# Nanobody design against chemosensory protein CSP2

The target is chemosensory protein CSP2 from Olethreutinae.

Target sequence: MRLLILLSLGLFAGTMAGDIEDMFKVDPEPLLKDQDKWKVLFECLMDRAPCGEYQIVRDTLPKVLASKCEQCTPEQKEKLDNVVKAYLDKYPKDYAEIMNKYFPKPE

Starting nanobody, numbered sequentially along the chain: EVQLLESGGGLVQPGGSLRLSCAASGFNFDFYEMSWVRQAPGKGPEWVSGISAVLGSTYYADSVKGRFTISRDNSKNTLYLQMNSLRAEDTAVYYCARGGRGDIERLMSKKYRGQGTLVTVSS

In silico complex, binder last:
Amino acid sequence: MRLLILLSLGLFAGTMAGDIEDMFKVDPEPLLKDQDKWKVLFECLMDRAPCGEYQIVRDTLPKVLASKCEQCTPEQKEKLDNVVKAYLDKYPKDYAEIMNKYFPKPE
Amino acid sequence: EVQLLESGGGLVQPGGSLRLSCAASGFNFDFYEMSWVRQAPGKGPEWVSGISAVLGSTYYADSVKGRFTISRDNSKNTLYLQMNSLRAEDTAVYYCARGGRGDIERLMSKKYRGQGTLVTVSS
Repeated sequence: MRLLILLSLGLFAGTMAGDIEDMFKVDPEPLLKDQDKWKVLFECLMDRAPCGEYQIVRDTLPKVLASKCEQCTPEQKEKLDNVVKAYLDKYPKDYAEIMNKYFPKPE
Repeated sequence: EVQLLESGGGLVQPGGSLRLSCAASGFNFDFYEMSWVRQAPGKGPEWVSGISAVLGSTYYADSVKGRFTISRDNSKNTLYLQMNSLRAEDTAVYYCARGGRGDIERLMSKKYRGQGTLVTVSS
């Protein structure tokens, strides 16, 4: 049991920093300006549609939220704060659904 | 729905300190940016401080930087404002509100704020 858990944790730790960097390459501005593009990402995050170009977000965002960005650089943490604020302002209901699904303490 | 209850206000001398608390219920506190807003007698409302939802990053109006510290305890659904080096001009009703600086009218809506706690800084 301990050995399997340690090996799994080691594998995840080895890929996390690169995945975070790749997730932050996704440009938030088209998503904030184009509701159709946002809907593609939203339906992907809710597991209701294929992710396409947003697969890196689907694979990485849940881990980032669960860990509160502990493996993020200071610059990535600032970007996350800015993006969270922008999406909450623009898409408040969708934001709440995403947080309900992925943030560790929804109630 | 959104329920916010401020406490900790009172009468304090200039240079003194107070700690305000805000108990939150009726919503997922962890998901939202929280703010303190104040309104002095006869004046318009002023955003004082905010704290972000996920990372807990803190923001302050210039008038309180270095003197006030905002914090949150998500396990207790509680927002705090530590106020040090208080001045007469800090006299106001202080409101806890769900939301950020960019929409003071929304923050002052009874839907998004508590009833307030009075802070009086006077000799």

All structures and binding outcomes here are computed predictions, not measurements.

## CDR2 and the end of CDR1

Step 1 mutates binder serine 52 to lysine. With this mutation, the binder is predicted to fall far short of the starting design. Ser52 hydrogen bonds to target Asp81, and lysine might seem a natural partner for that acid, but the variant cannot be placed reliably on the target, so no contacts explain the loss.

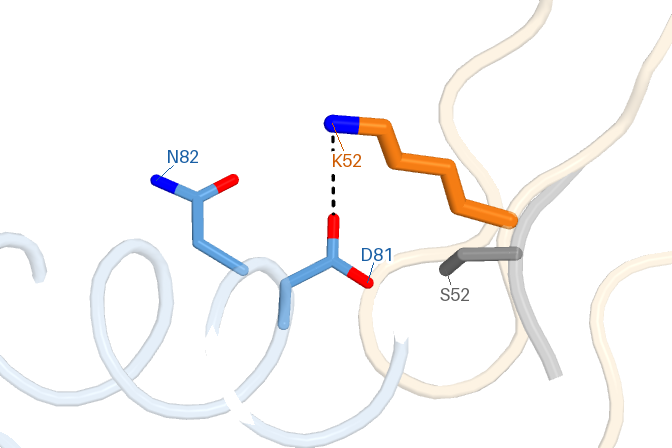
Serine 52 to lysine, with the old side chain in gray, the new one in orange, and target Asp81 and Asn82 in blue. The close-ups each come from a single predicted structure, whose polar contacts are dashed; the text follows the consensus of the predictions, so the two can differ.

Step 2, glutamate 33 to aspartate, is predicted to be looser than the starting design. Binder Glu33 only grazes target Lys85, and the shorter aspartate has no stable contact at all. The extra length may help the negative charge approach the lysine.

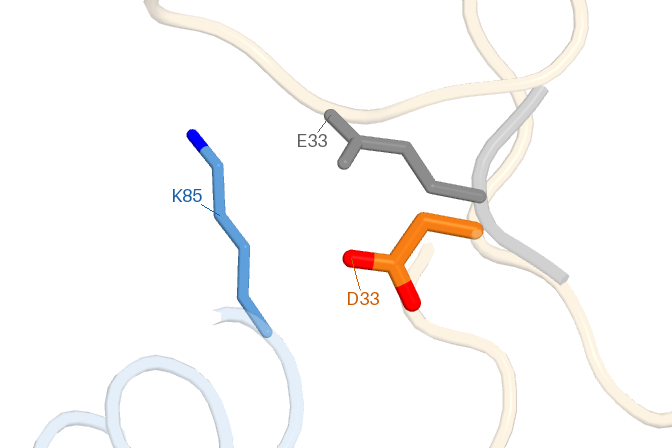
Glutamate 33 to aspartate, beside target Lys85.

For step 3, leucine 55 to phenylalanine, binding is expected to fall. Binder Leu55 rests against target Lys68, Lys77, Leu80 and Asp81, whereas the variant has no dependable binding pose. A rigid ring may fit this patch less well than an aliphatic side chain.

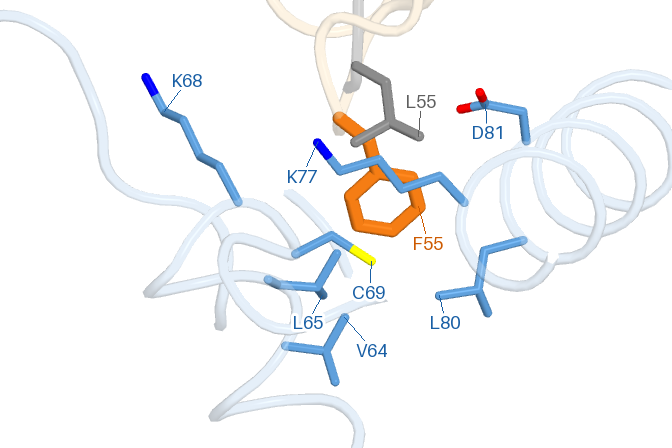
Leucine 55 to phenylalanine, among target residues including Lys68, Lys77, Leu80 and Asp81.

## CDR1 and the target's C-terminal region

Step 4 mutates phenylalanine 31 to isoleucine, and the binder is predicted to outbind the starting design. Both residues make a backbone hydrogen bond to target Tyr95. The ring lies against target Met99, Asn100 and Phe103, while isoleucine settles onto Tyr95, Ala96 and Met99, suggesting that a compact, branched side chain fits this helix better. Ile31 is carried forward.

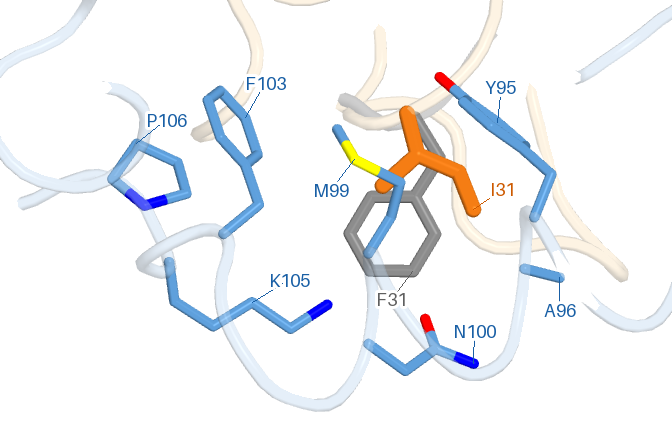
Phenylalanine 31 to isoleucine, with target residues including Tyr95, Ala96, Met99 and Phe103.

Step 5 pairs aspartate 30 to phenylalanine with serine 52 to valine, and is modelled as looser than the best design so far. Binder Phe30 keeps the contacts with target Phe103 and Pro106 and adds Lys105, but Val52 cannot hydrogen bond to target Asp81. Elsewhere, binder Val54 gains target Val84 and binder Ile31 stops leaning on target Tyr95. The lost hydrogen bond may matter, though neither mutation is tested alone.

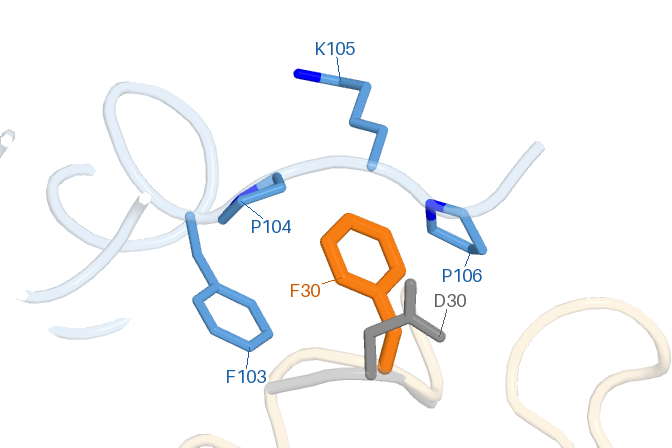
Aspartate 30 to phenylalanine, beside target Phe103, Pro104, Lys105 and Pro106.

## CDR2, CDR3 and the helix around target Asp81

For step 6, leucine 55 to lysine, the model expects binding to fall sharply. The variant finds no reliable pose. Lysine would bring a positive charge to a patch where leucine touches target Lys68, Lys77 and Leu80, so repulsion and lost hydrophobic contact are plausible causes.

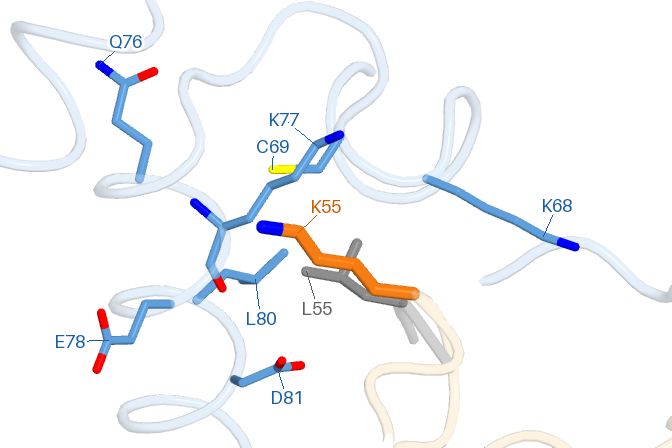
Leucine 55 to lysine, overlaid on the earlier design's pose near target Lys68, Lys77, Leu80 and Asp81.

Step 7 combines serine 57 to arginine with arginine 106 to tyrosine. With both included, the binder is predicted to trail the best design so far by a wide margin. Binder Arg57 replaces a hydrogen bond to target Asp81 with salt bridges to Glu78 and Asp81. In CDR3, Tyr106 gives up a salt bridge to target Asp89 and finds no steady partner. Either mutation could be responsible, and new salt bridges evidently do not guarantee a gain.

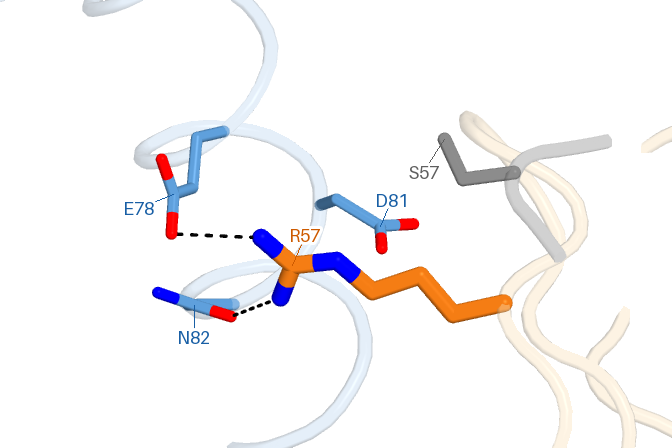
Serine 57 to arginine, facing target Glu78, Asp81 and Asn82.

Step 8, serine 52 to arginine with leucine 55 to isoleucine, is predicted to be tighter than the best design so far. Where serine offers a hydrogen bond, binder Arg52 forms a salt bridge with target Asp81, hydrogen bonds to Asn82 and lies along Asp81 and Lys85. Binder Ile55 keeps target Lys77, Leu80 and Asp81 but leaves Lys68, and binder Glu33 now sits near the like charge of target Asp89. Arginine's network is an appealing explanation, but the gain belongs to the pair, and both are carried forward.

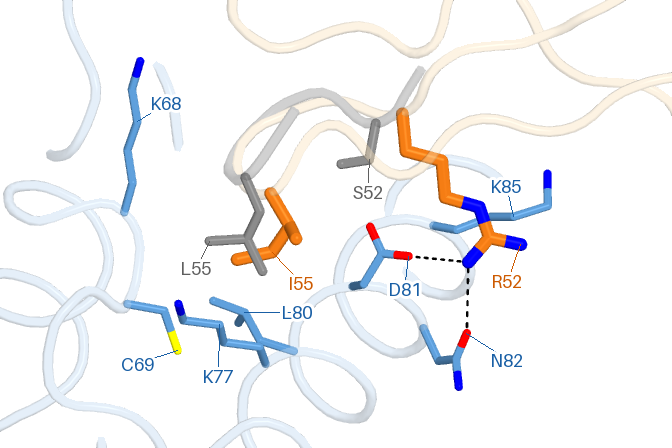
Serine 52 to arginine and leucine 55 to isoleucine, with target residues including Lys77, Leu80, Asp81, Asn82 and Lys85.

## CDR1 around target Met99

For step 9, aspartate 30 to glutamate with isoleucine 31 to tyrosine, binding is expected to drop steeply. Binder Glu30 loses aspartate's salt bridge to target Lys105. Binder Tyr31 adds hydrogen bonds to target Asn100 and the Met99 backbone, but its ring leaves Tyr95 and Ala96 for Asn100 and Phe103. Hydrogen bonds from binder Asn28, Asn74 and Asn77 also disappear, so the larger side chains may displace their neighbors.

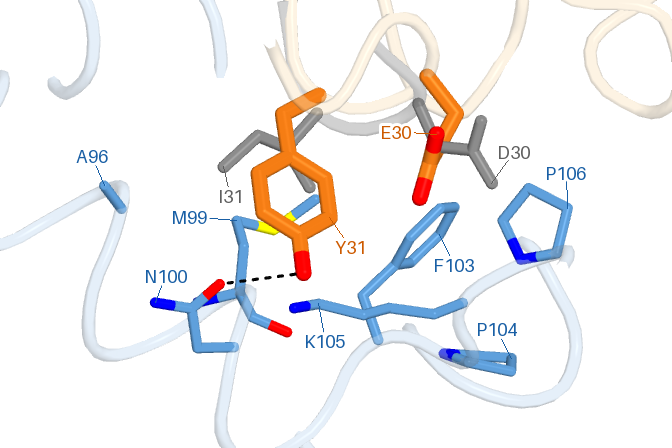
Aspartate 30 to glutamate and isoleucine 31 to tyrosine, near target Met99, Asn100, Phe103 and Lys105.

Step 10 reverts isoleucine 31 to phenylalanine, and the binder is predicted to greatly underperform the best design so far. The backbone hydrogen bond survives, but the side chain trades target Tyr95 and Ala96 for Phe103. Binder Asn28 loses its bond to target Asn100, and binder Asp30 no longer rests on target Phe103 and Lys105. This single mutation supports the idea that a ring here unsettles the loop.

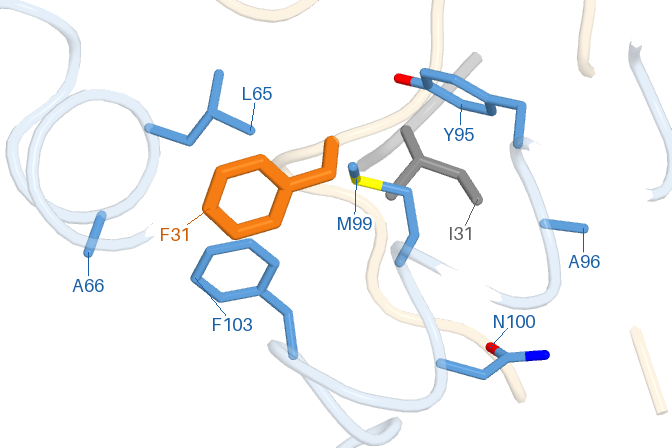
Isoleucine 31 to phenylalanine, near target Tyr95, Ala96, Met99 and Phe103.

## Binder position 52 and the surrounding loops

Step 11, arginine 52 to leucine with serine 57 to aspartate, is computed to be much looser than the best design so far. Binder Leu52 still touches target Asp81 but has none of arginine's polar bonds. Binder Asp57 gains a salt bridge to target Lys77, yet puts a negative charge beside Asp81, where serine hydrogen bonds. Binder Ile55 gains packing while Asp30 and Ile31 lose some. Both mutations plausibly suit the target's acid poorly.

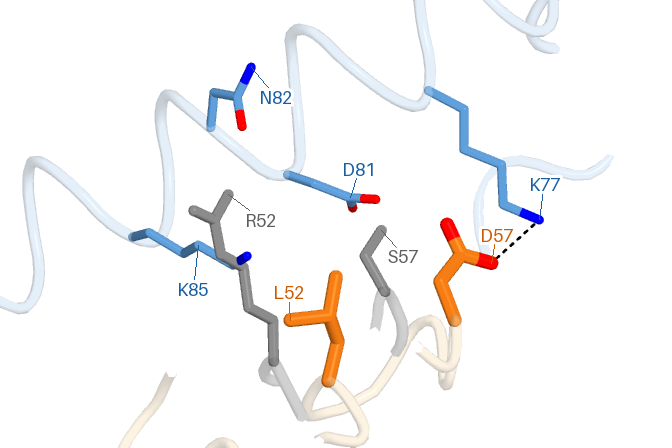
Arginine 52 to leucine and serine 57 to aspartate, with target Lys77, Asp81, Asn82 and Lys85.

For step 12, asparagine 28 to leucine with arginine 52 to lysine, the model expects a large fall in binding. No trustworthy pose emerges. Leucine's side chain cannot reproduce the hydrogen bond to target Asn100, and lysine lacks the broad guanidinium group that lets arginine engage target Asp81 and Asn82. The result echoes step 1, although the two effects cannot be separated.

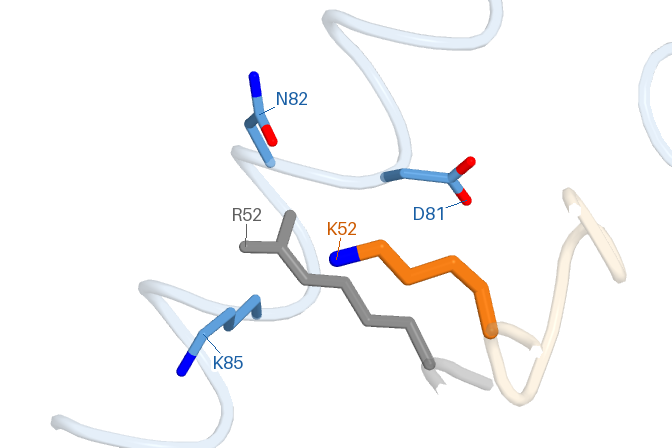
Arginine 52 to lysine, beside target Asp81, Asn82 and Lys85.

Step 13 combines isoleucine 31 to aspartate with arginine 52 to serine. With both present, predicted binding is far below that of the best design so far, and the binder's placement is uncertain. Earlier designs find a pose with Ser52, so suspicion falls on binder Asp31, which would bring a charge to the largely nonpolar surface of target Tyr95, Ala96 and Met99. Losing arginine's bonds may add to the cost.

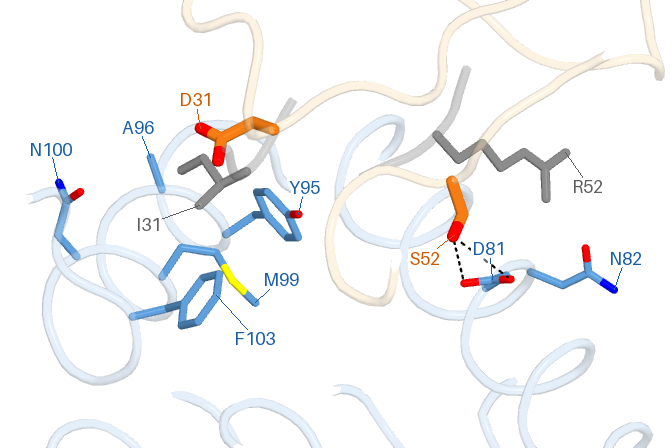
Isoleucine 31 to aspartate and arginine 52 to serine, with target residues including Asp81, Asn82, Tyr95 and Met99.

Step 14, arginine 52 to histidine, is predicted to be far looser than the best design so far. Histidine still lies against target Asp81 and Lys85, but the salt bridge to Asp81 and the hydrogen bond to Asn82 are gone. Binder Ile55 gains a backbone hydrogen bond and binder Glu33 no longer crowds target Asp89, yet neither change compensates. Arginine's polar bonds therefore appear to matter beyond its packing.

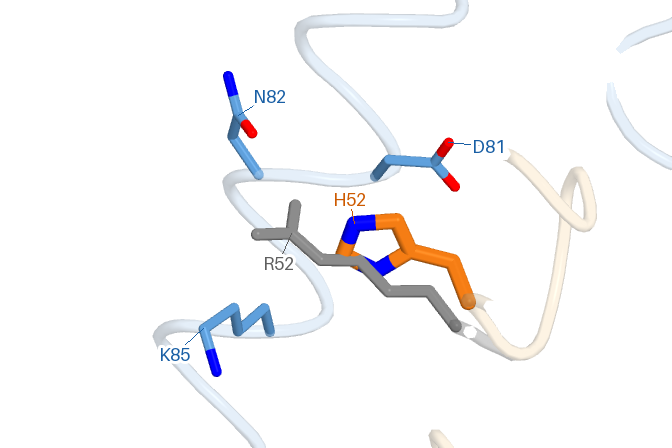
Arginine 52 to histidine, facing target Asp81, Asn82 and Lys85.

## CDR1 from target Leu88 to the tail

For step 15, asparagine 28 to arginine, binding is expected to rise. Binder Arg28 keeps the hydrogen bond to target Asn100, adds others to the backbone of Met99, Phe103 and Pro104, and rests against Lys105. Its length and hydrogen bond donors seem well suited to the carbonyls exposed where a helix ends. Binder Asp30 shifts to target Pro106, and both it and binder Asn74 lose their bonds to target Lys105, apparently an affordable trade. Arg28 is carried forward.

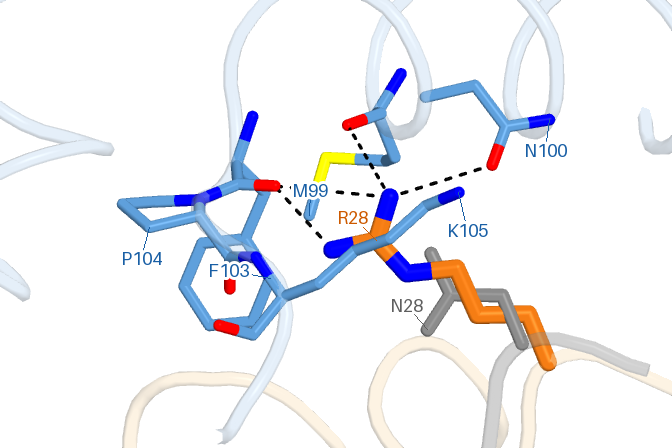
Asparagine 28 to arginine, with target Met99, Asn100, Phe103, Pro104 and Lys105.

Step 16 mutates tyrosine 32 to methionine, and the binder is predicted to underperform the best design so far. Both side chains touch target Leu88, so the contacts do not explain the difference.

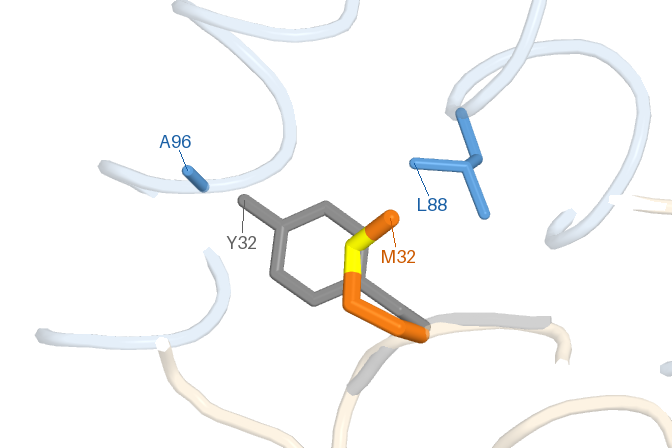
Tyrosine 32 to methionine, near target Leu88 and Ala96.

Step 17, isoleucine 31 to valine, is modelled as much looser than the best design so far. Valine keeps target Tyr95 and Met99 but misses Ala96. Binder Arg28 loses its bonds to the backbone of target Met99 and Pro104, binder Asp30 leaves target Phe103, and binder Arg52 nears the like charge of target Lys85. Isoleucine's extra carbon may help seat the whole loop.

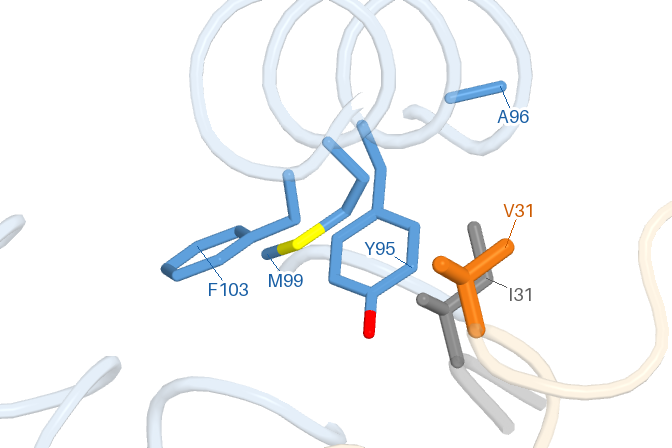
Isoleucine 31 to valine, with target Tyr95, Ala96, Met99 and Phe103.

## The CDR2 tip and the CDR1 edge

For step 18, glycine 56 to asparagine, the model expects binding to hold about level. Binder Gly56 only brushes target Asp81, and asparagine makes no lasting contact, consistent with a position that contributes little. Glycine stays.

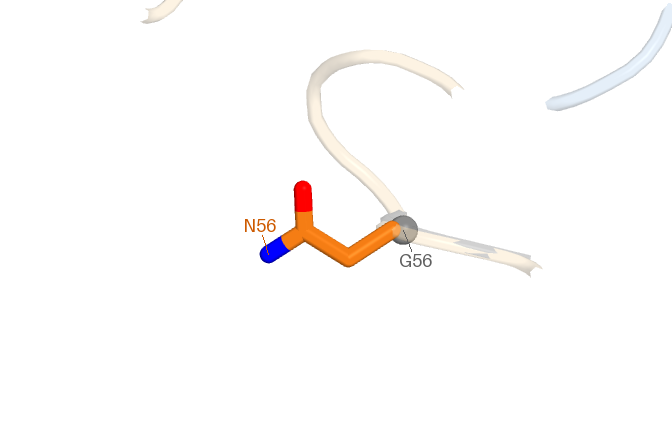
Glycine 56 to asparagine, with no target residue close enough to be drawn.

Step 19 combines arginine 28 to asparagine with isoleucine 55 to methionine. With both included, the binder is predicted to fall far behind the best design so far. Binder Met55 touches the same target residues as isoleucine: Cys69, Lys77, Leu80 and Asp81. Binder Asn28 keeps only the bond to target Asn100, while binder Asp30 and Asn77 gain bonds to target Lys105. In light of step 15, the lost bonds to the target backbone likely contribute, though methionine may too.

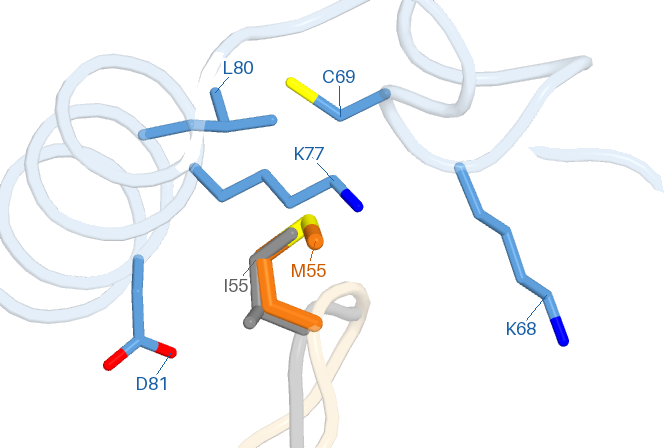
Isoleucine 55 to methionine, among target Lys68, Cys69, Lys77, Leu80 and Asp81.

## The whole interface

The overall best design comes from step 15 and is predicted to bind far better than the start. It carries asparagine 28 to arginine, phenylalanine 31 to isoleucine, serine 52 to arginine and leucine 55 to isoleucine.

Final sequence: EVQLLESGGGLVQPGGSLRLSCAASGFRFDIYEMSWVRQAPGKGPEWVSGIRAVIGSTYYADSVKGRFTISRDNSKNTLYLQMNSLRAEDTAVYYCARGGRGDIERLMSKKYRGQGTLVTVSS

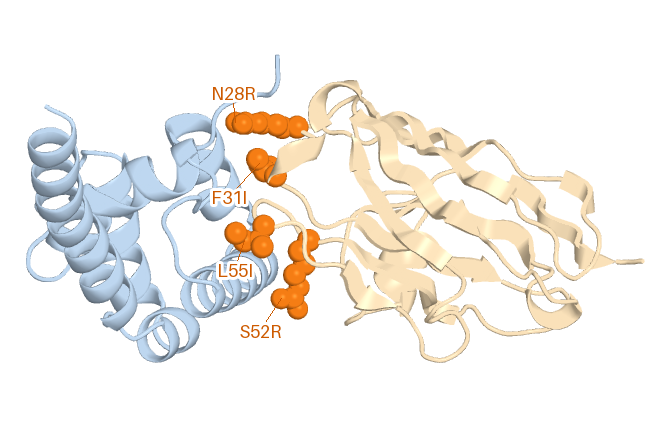
The final complex, with the target in pale blue, the binder in pale orange and the side chains that differ from the start as orange spheres.

The predictions favor a binder that holds two patches of CSP2. In CDR1, they favor isoleucine at position 31, sized to fit target Tyr95, Ala96 and Met99, and arginine at 28 to reach the backbone where that helix gives way to the tail. Binder Asp30 rests on target Phe103 and Pro106, binder Tyr32 covers target Leu88, and binder Glu33 forms a salt bridge with target Lys85.

In CDR2, the favored arrangement surrounds target Asp81, with a salt bridge from binder Arg52 and hydrogen bonds from binder Ser57 and Tyr59. Position 55 suits a branched aliphatic side chain against target Cys69, Lys77 and Leu80.

The predictions disfavor rings or the smaller valine at binder position 31, lysine or histidine at 52, lysine or phenylalanine at 55, methionine at 32 and a shorter acid at 33. Charged residues at 31 and 57 also look unfavorable, though they appear only alongside other mutations. Similar charge or shape is not enough to make a safe substitute here, and a new contact should be weighed against what the neighboring residues lose.